User: A tyrosine on a helix of 3-isopropylmalate dehydrogenase from Eubacteriales sits in the middle of the site for this 71-residue minibinder.

The target sequence is: MKTEILQWHPAFYAAAQIEFGDELDKLHFENEHQLSKKPLLIDTLIIKIRRGNKIHKNIGKIFREHNIIEYKSPEDYLSINDYYKVLGYACFYQADTEKVCQILPEEITITFVCTHFPQKLINYLSGQNGFFIDHAESGIYYINGGIFLFRS

The starting binder is: MAKFTMKMIAEAPGVEELLELWKEMFKKAGADVEVNSIRKEGDDAYVEITITSTEEKAKRLIAFGMPLEKQ

Structure prediction before any mutation:
Amino acid sequence: MKTEILQWHPAFYAAAQIEFGDELDKLHFENEHQLSKKPLLIDTLIIKIRRGNKIHKNIGKIFREHNIIEYKSPEDYLSINDYYKVLGYACFYQADTEKVCQILPEEITITFVCTHFPQKLINYLSGQNGFFIDHAESGIYYINGGIFLFRS
Amino acid sequence: MAKFTMKMIAEAPGVEELLELWKEMFKKAGADVEVNSIRKEGDDAYVEITITSTEEKAKRLIAFGMPLEKQ
């Protein structure tokens, strides 16, 4: 039981890298990126090695310079609290850079990767000003700004 | 420094842990978070917070989709 949960996150991390194939050398991957001295961890952080390079494979098409990935295993659900947690991670990630190498909000994406469609979260977000959702392509939903949902 | 109000609906289980996480993260980012109220109805928590930050930081938070309203 515990082993299956742990195997899901490493399996996702490995599969994501394989999926990018010949474009992998354009991306820097970090598994469980530590946000501070204390354990605040981004599941997967993917950064373009060269600014502005386009990634052509599926999920990479929506990539900006810094891409925060939250993975939910098939045994789990993306909750409203998870959404806000990762939103906080993005805010802190942006603030943790040195002033010379500042990261702008428009350079960051957040992608939630989940098996179960998060209907409660989507219903909640659809009631807010400026919210919209659209099918970007092949299981990718555009939520708002730089926030995406990928249904695996 | 200015004050901004944010209202959100969260899941009642774990909402206090979420808010403590937010207080910690935003404090390190130079913004203070104060929880004004938590009203629980079943599995939902209606939360109102005040964020104290510079206007520049608030613009960045709004860009991430945080519905901040200046007080």

How do they meet?

Advisor: All the structures and binding outcomes here come from computation, and none from measurement. That tyrosine is target Y84, surrounded by binder M6 and M8 from the first strand and L18 and W22 from the first helix. The binder's second helix lies against target C91 and P105. Each mutant is compared with the parent sequence, meaning the best design so far.

User: What happens with L18S and D44W in the binder?

Advisor: Computed binding goes down sharply. In the parent sequence, L18 rests against target N81, Y84 and K85, while D44, on the third strand, forms a salt bridge with target K120. The mutant has no reliable placement. Losing either the nonpolar bulk or the charge pair could be responsible.

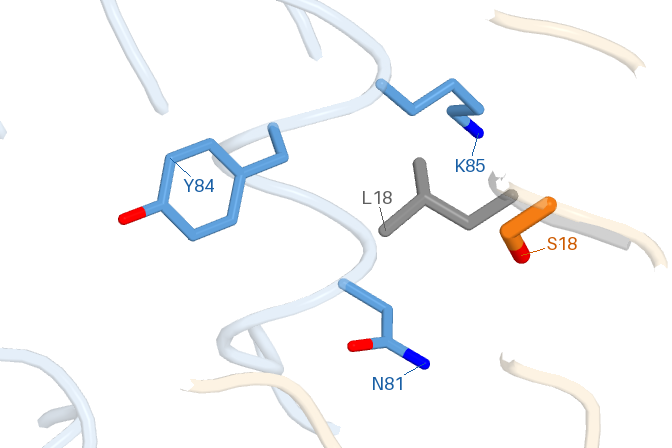
L18S overlaid on the parent pose near target N81, Y84 and K85, with the old side chain gray, the new one orange and target residues blue. In every panel, a dashed line is a polar contact in that particular model; the text goes by what most predictions agree on, which may be fewer bonds.

User: And F64N with M66V?

Advisor: This mutant comes out far behind in the prediction, without a dependable pose. F64, on the second helix, covers target A90, C91, Q94, P105 and I108, while loop residue M66 only grazes target L87 and C91. Polar asparagine probably suits that largely hydrophobic patch poorly, though valine may contribute.

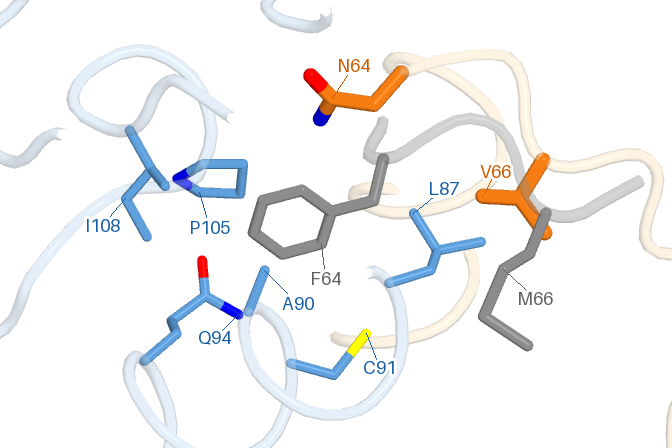
F64N and M66V overlaid on the parent pose near target L87, C91, P105 and I108.

User: What about M8L with L18T?

Advisor: It is much less likely to bind, by the model, and cannot be placed with confidence. Both original side chains touch target Y84, so shortening them may loosen the fit around its ring.

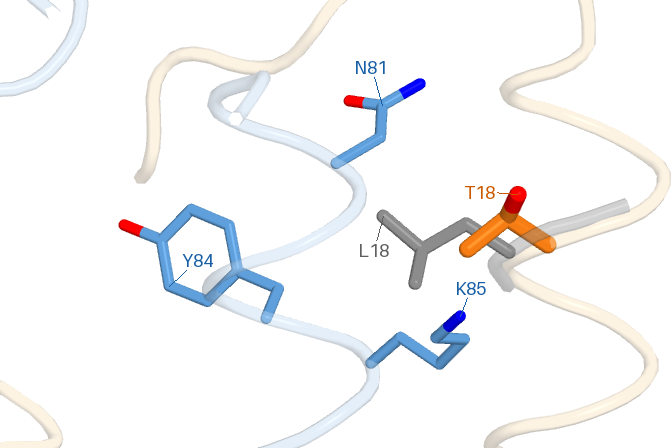
L18T overlaid on the parent pose beside target N81, Y84 and K85.

User: How do M6K and F64M fare?

Advisor: The pair is computed to be unfavorable. K6 still meets target Y84, but brings a charge beside the ring. M64 keeps target A90, C91 and P105 while losing Q94 and I108. Elsewhere, binder P67 gains contact with target F131, and binder E11 stops resting against target I80. This mutant alone cannot separate the two substitutions.

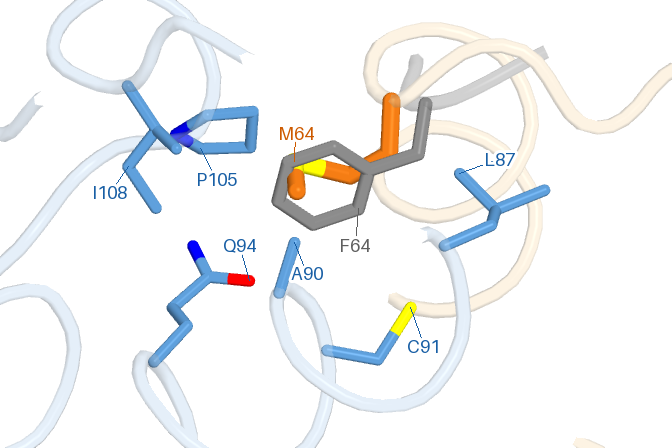
F64M among target A90, C91, Q94, P105 and I108.

User: What do A10T and W22M do?

Advisor: They are predicted to destabilize the complex greatly, leaving no trustworthy pose. W22 lies against target Y84 and hydrogen-bonds to its backbone, a bond methionine's side chain cannot donate. That loss may matter, as may added bulk at first-strand A10, which brushes target I80 and N81.

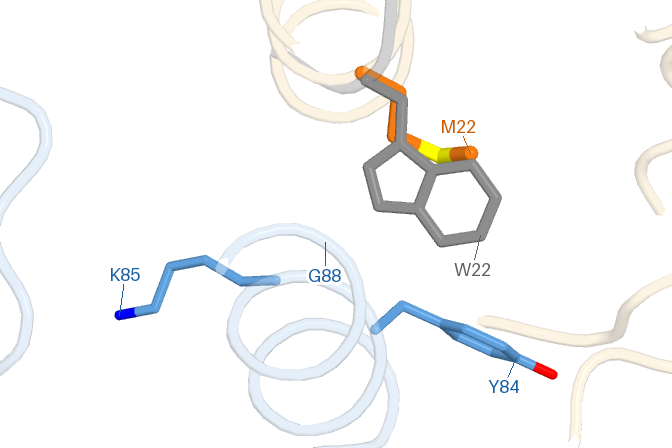
W22M overlaid on the parent pose near target Y84, K85 and G88.

User: And E11K with L18D?

Advisor: Computed binding falls steeply, and the placement is uncertain. E11, on the first strand, lies along target S79, I80 and N81 and hydrogen-bonds to the I80 backbone. Reversing its charge could disrupt that arrangement, while aspartate at binder position 18 would put a charge where leucine meets target Y84.

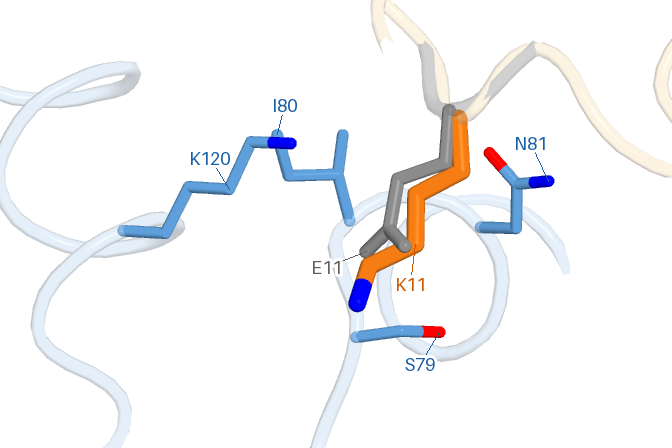
E11K overlaid on the parent pose near target S79, I80, N81 and K120.

User: What about M25D alone?

Advisor: It comes out behind in the prediction. M25, on the first helix, nestles against target G88, Y89 and F92, which aspartate only skims. This aromatic surface seems to prefer a long nonpolar side chain to a short charged one.

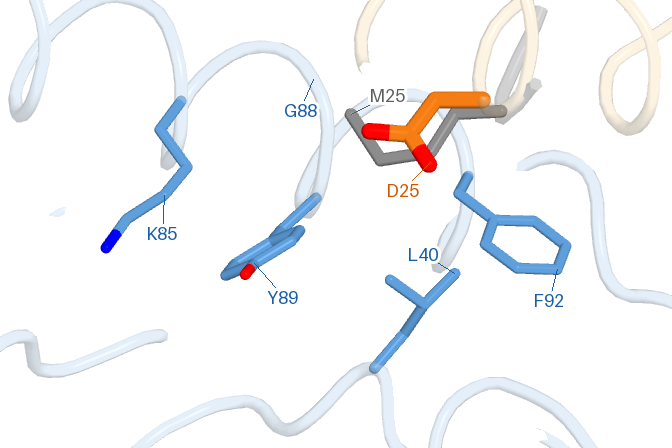
M25D beside target L40, G88, Y89 and F92.

User: How does L18Y do?

Advisor: The substitution is computed to be strongly unfavorable. No convincing pose emerges, so the reason is an inference: the space leucine occupies by target N81, Y84 and K85 may be too tight for a large, rigid ring.

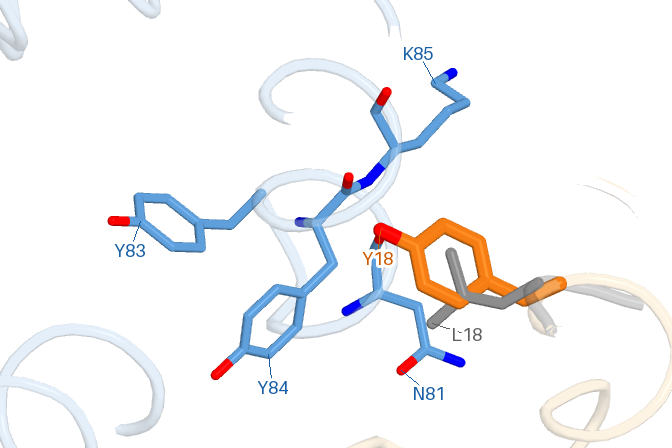
L18Y overlaid on the parent pose near target N81, Y83, Y84 and K85.

User: And D44V?

Advisor: By the model, this mutant is less likely to bind. Valine touches target Y124 but gives up the salt bridge to target K120, and the new contact apparently does not make up for it.

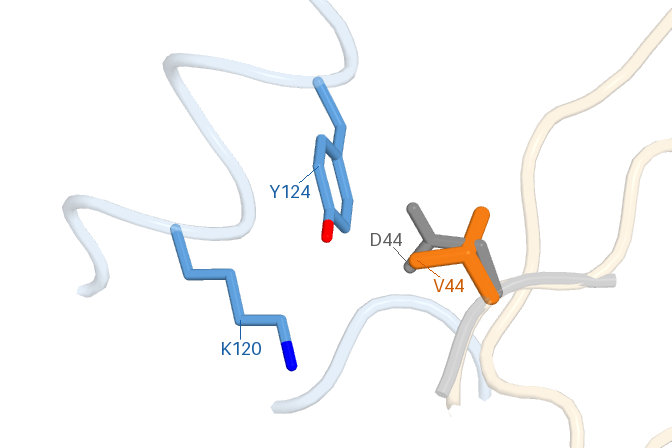
D44V beside target K120 and Y124.

User: What does F64M do by itself?

Advisor: Computed binding goes up, and this becomes the parent sequence. Methionine retains target A90, C91, P105 and I108, though not Q94. Binder M66 now settles against target C91, and binder K28 gains a hydrogen bond to target S36. A flexible hydrophobic chain may let the surfaces fit more closely. This also points to M6K as the likely liability in the earlier pair.

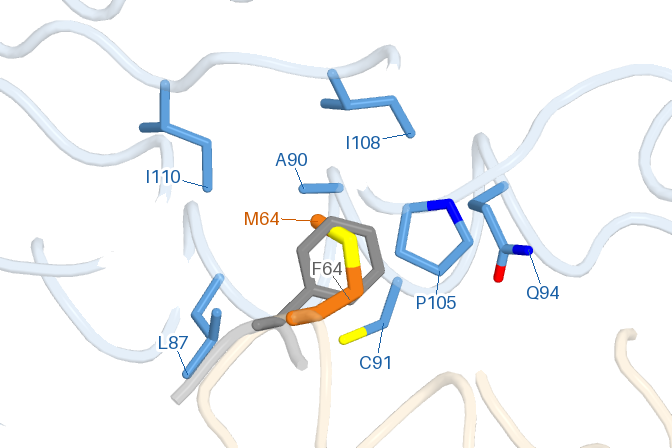
F64M among target A90, C91, P105 and I108.

User: What about L21E with A29V?

Advisor: The mutant comes out ahead in the prediction, and both first-helix substitutions are carried forward. V29 sits against target F92 and A95, which alanine hardly reaches. E21 keeps leucine's contact with target L40 but loses the one with K85. Better hydrophobic filling by valine is plausible, but neither substitution is tested alone.

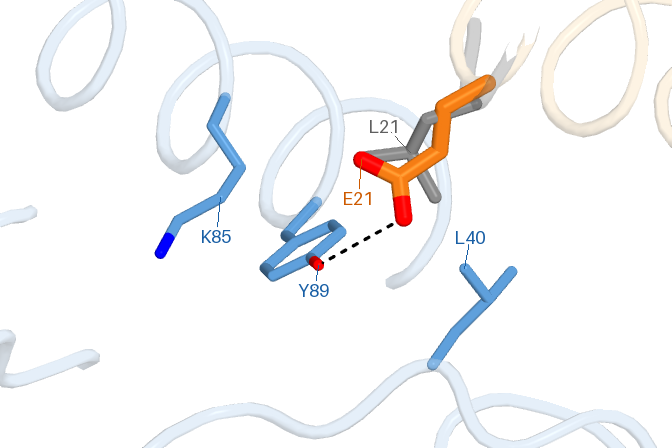
L21E near target L40, K85 and Y89.

User: And M8V with P67M?

Advisor: The prediction puts it far behind, with no settled pose. Short, branched valine may not reach target Y84 as M8 does. Binder P67 has no consistent target contact, but replacing proline could loosen its loop.

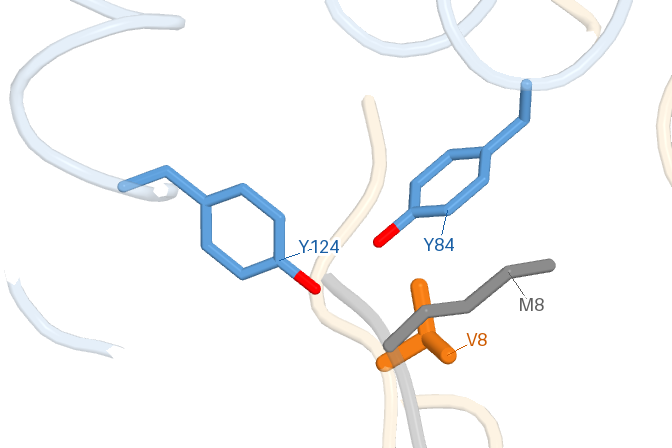
M8V overlaid on the parent pose near target Y84 and Y124.

User: How about M8W with A10G?

Advisor: Together they are predicted to stabilize the complex, and both join the parent sequence. W8 keeps the contact with target Y84, G10 remains at the fringe of target I80 and N81, and binder E11 gains a hydrogen bond to the N81 backbone. A broad ring may cover the tyrosine better, or glycine may let the strand adjust; the credit belongs to the pair.

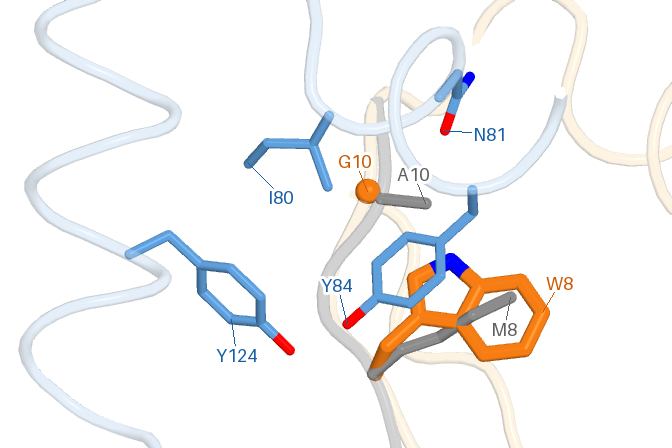
M8W and A10G near target I80, N81, Y84 and Y124.

User: What happens with E11Y and R60N?

Advisor: Computed binding drops a long way. Y11 keeps only its backbone hydrogen bond to target N81. It loses glutamate's close fit along target S79 to N81, its hydrogen bonds to the I80 and N81 backbones, and the salt bridge to K120 seen in the current parent sequence. On the second helix, N60 touches target Q94 and P105 as arginine does, so E11Y is the likelier cause, though it is not isolated.

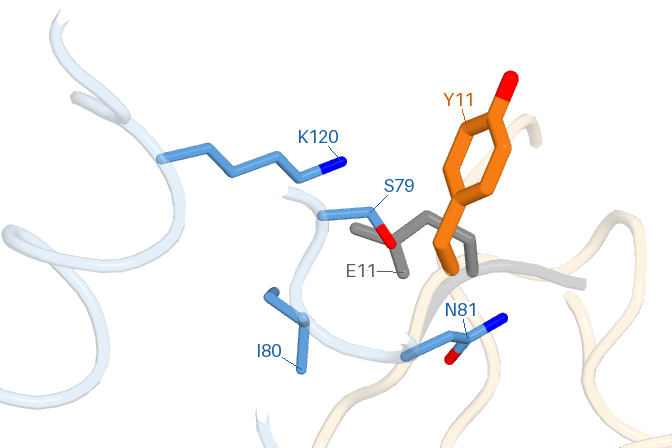
E11Y beside target S79, I80, N81 and K120.

User: And E21D?

Advisor: Predicted binding is essentially unchanged, so the parent sequence keeps E21. Both acids touch target L40. The shorter aspartate loses a hydrogen bond that glutamate now makes to target Y89, while binder F26 gains contact with target G88. Either that bond matters little or the changes offset each other.

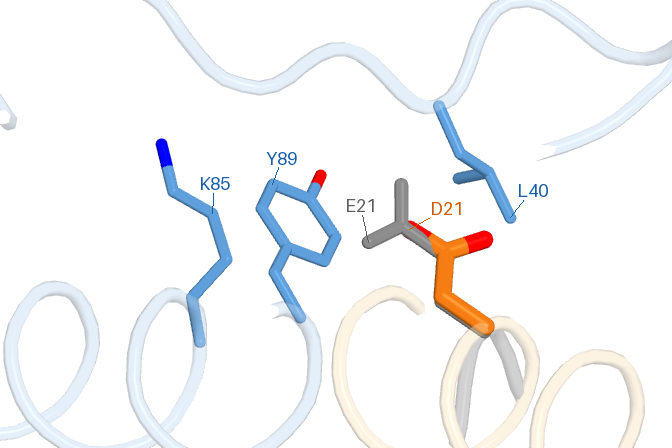
E21D near target L40, K85 and Y89.

User: What about E24L with G65P?

Advisor: The model finds this mutant far less likely to bind and gives it no reliable pose. First-helix E24 only grazes target K38, and loop residue G65 only brushes target L87 and N144, so these contacts do not explain the result. Proline may forbid a backbone shape that glycine allows.

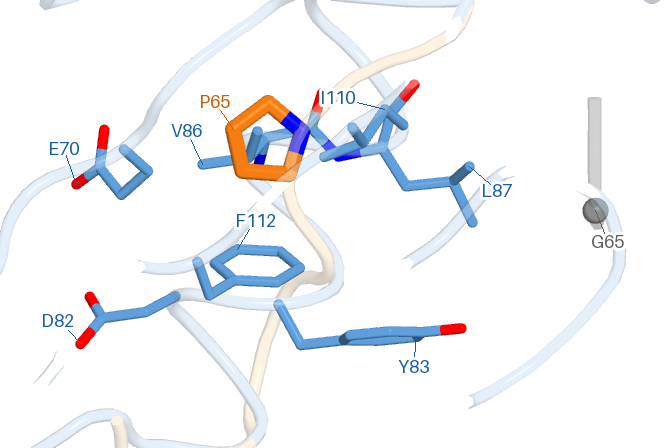
G65P overlaid on the parent pose, with target Y83, V86, L87, I110 and F112.

User: Which design is best overall?

Advisor: The one carrying M8W, A10G, L21E, A29V and F64M. It comes out far ahead of the start in the prediction, with a confidently modelled interface.

Its sequence is: MAKFTMKWIGEAPGVEELLEEWKEMFKKVGADVEVNSIRKEGDDAYVEITITSTEEKAKRLIAMGMPLEKQ

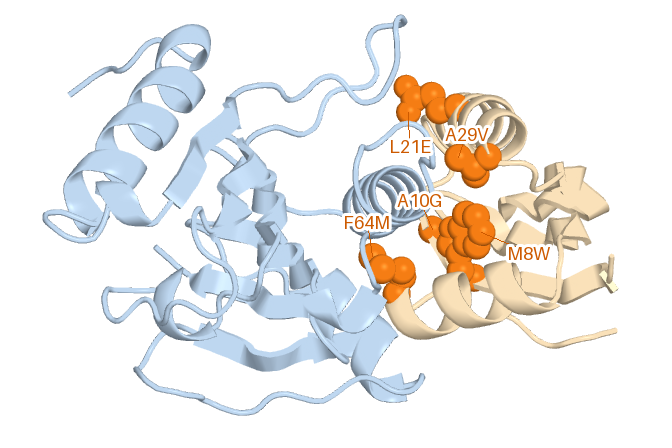
The whole final complex, with the target pale blue, the binder pale orange and side chains that differ from the start as orange spheres.

User: So what does this target want from a binder?

Advisor: The predictions favor hydrophobic cover along the target helix. Binder M6, W8, L18 and W22 enclose target Y84, with W22 also hydrogen-bonding to its backbone. Binder M25 and V29 cover the area around target F92, and flexible M64 suits the patch by target C91 and P105 better than phenylalanine. At the polar edge, the predictions favor acids at binder positions 11 and 44, both pairing with target K120, with E11 also bonding to the target backbone. Either acid serves at binder position 21.

They argue against tyrosine at binder position 18, a short acid at 25 and removing the charge at 44. With less certainty, because the substitutions come in pairs, they also disfavor lysine at 6, smaller branched residues at 8, polar residues at 18 or 64, replacing E11 or W22, and proline at 65.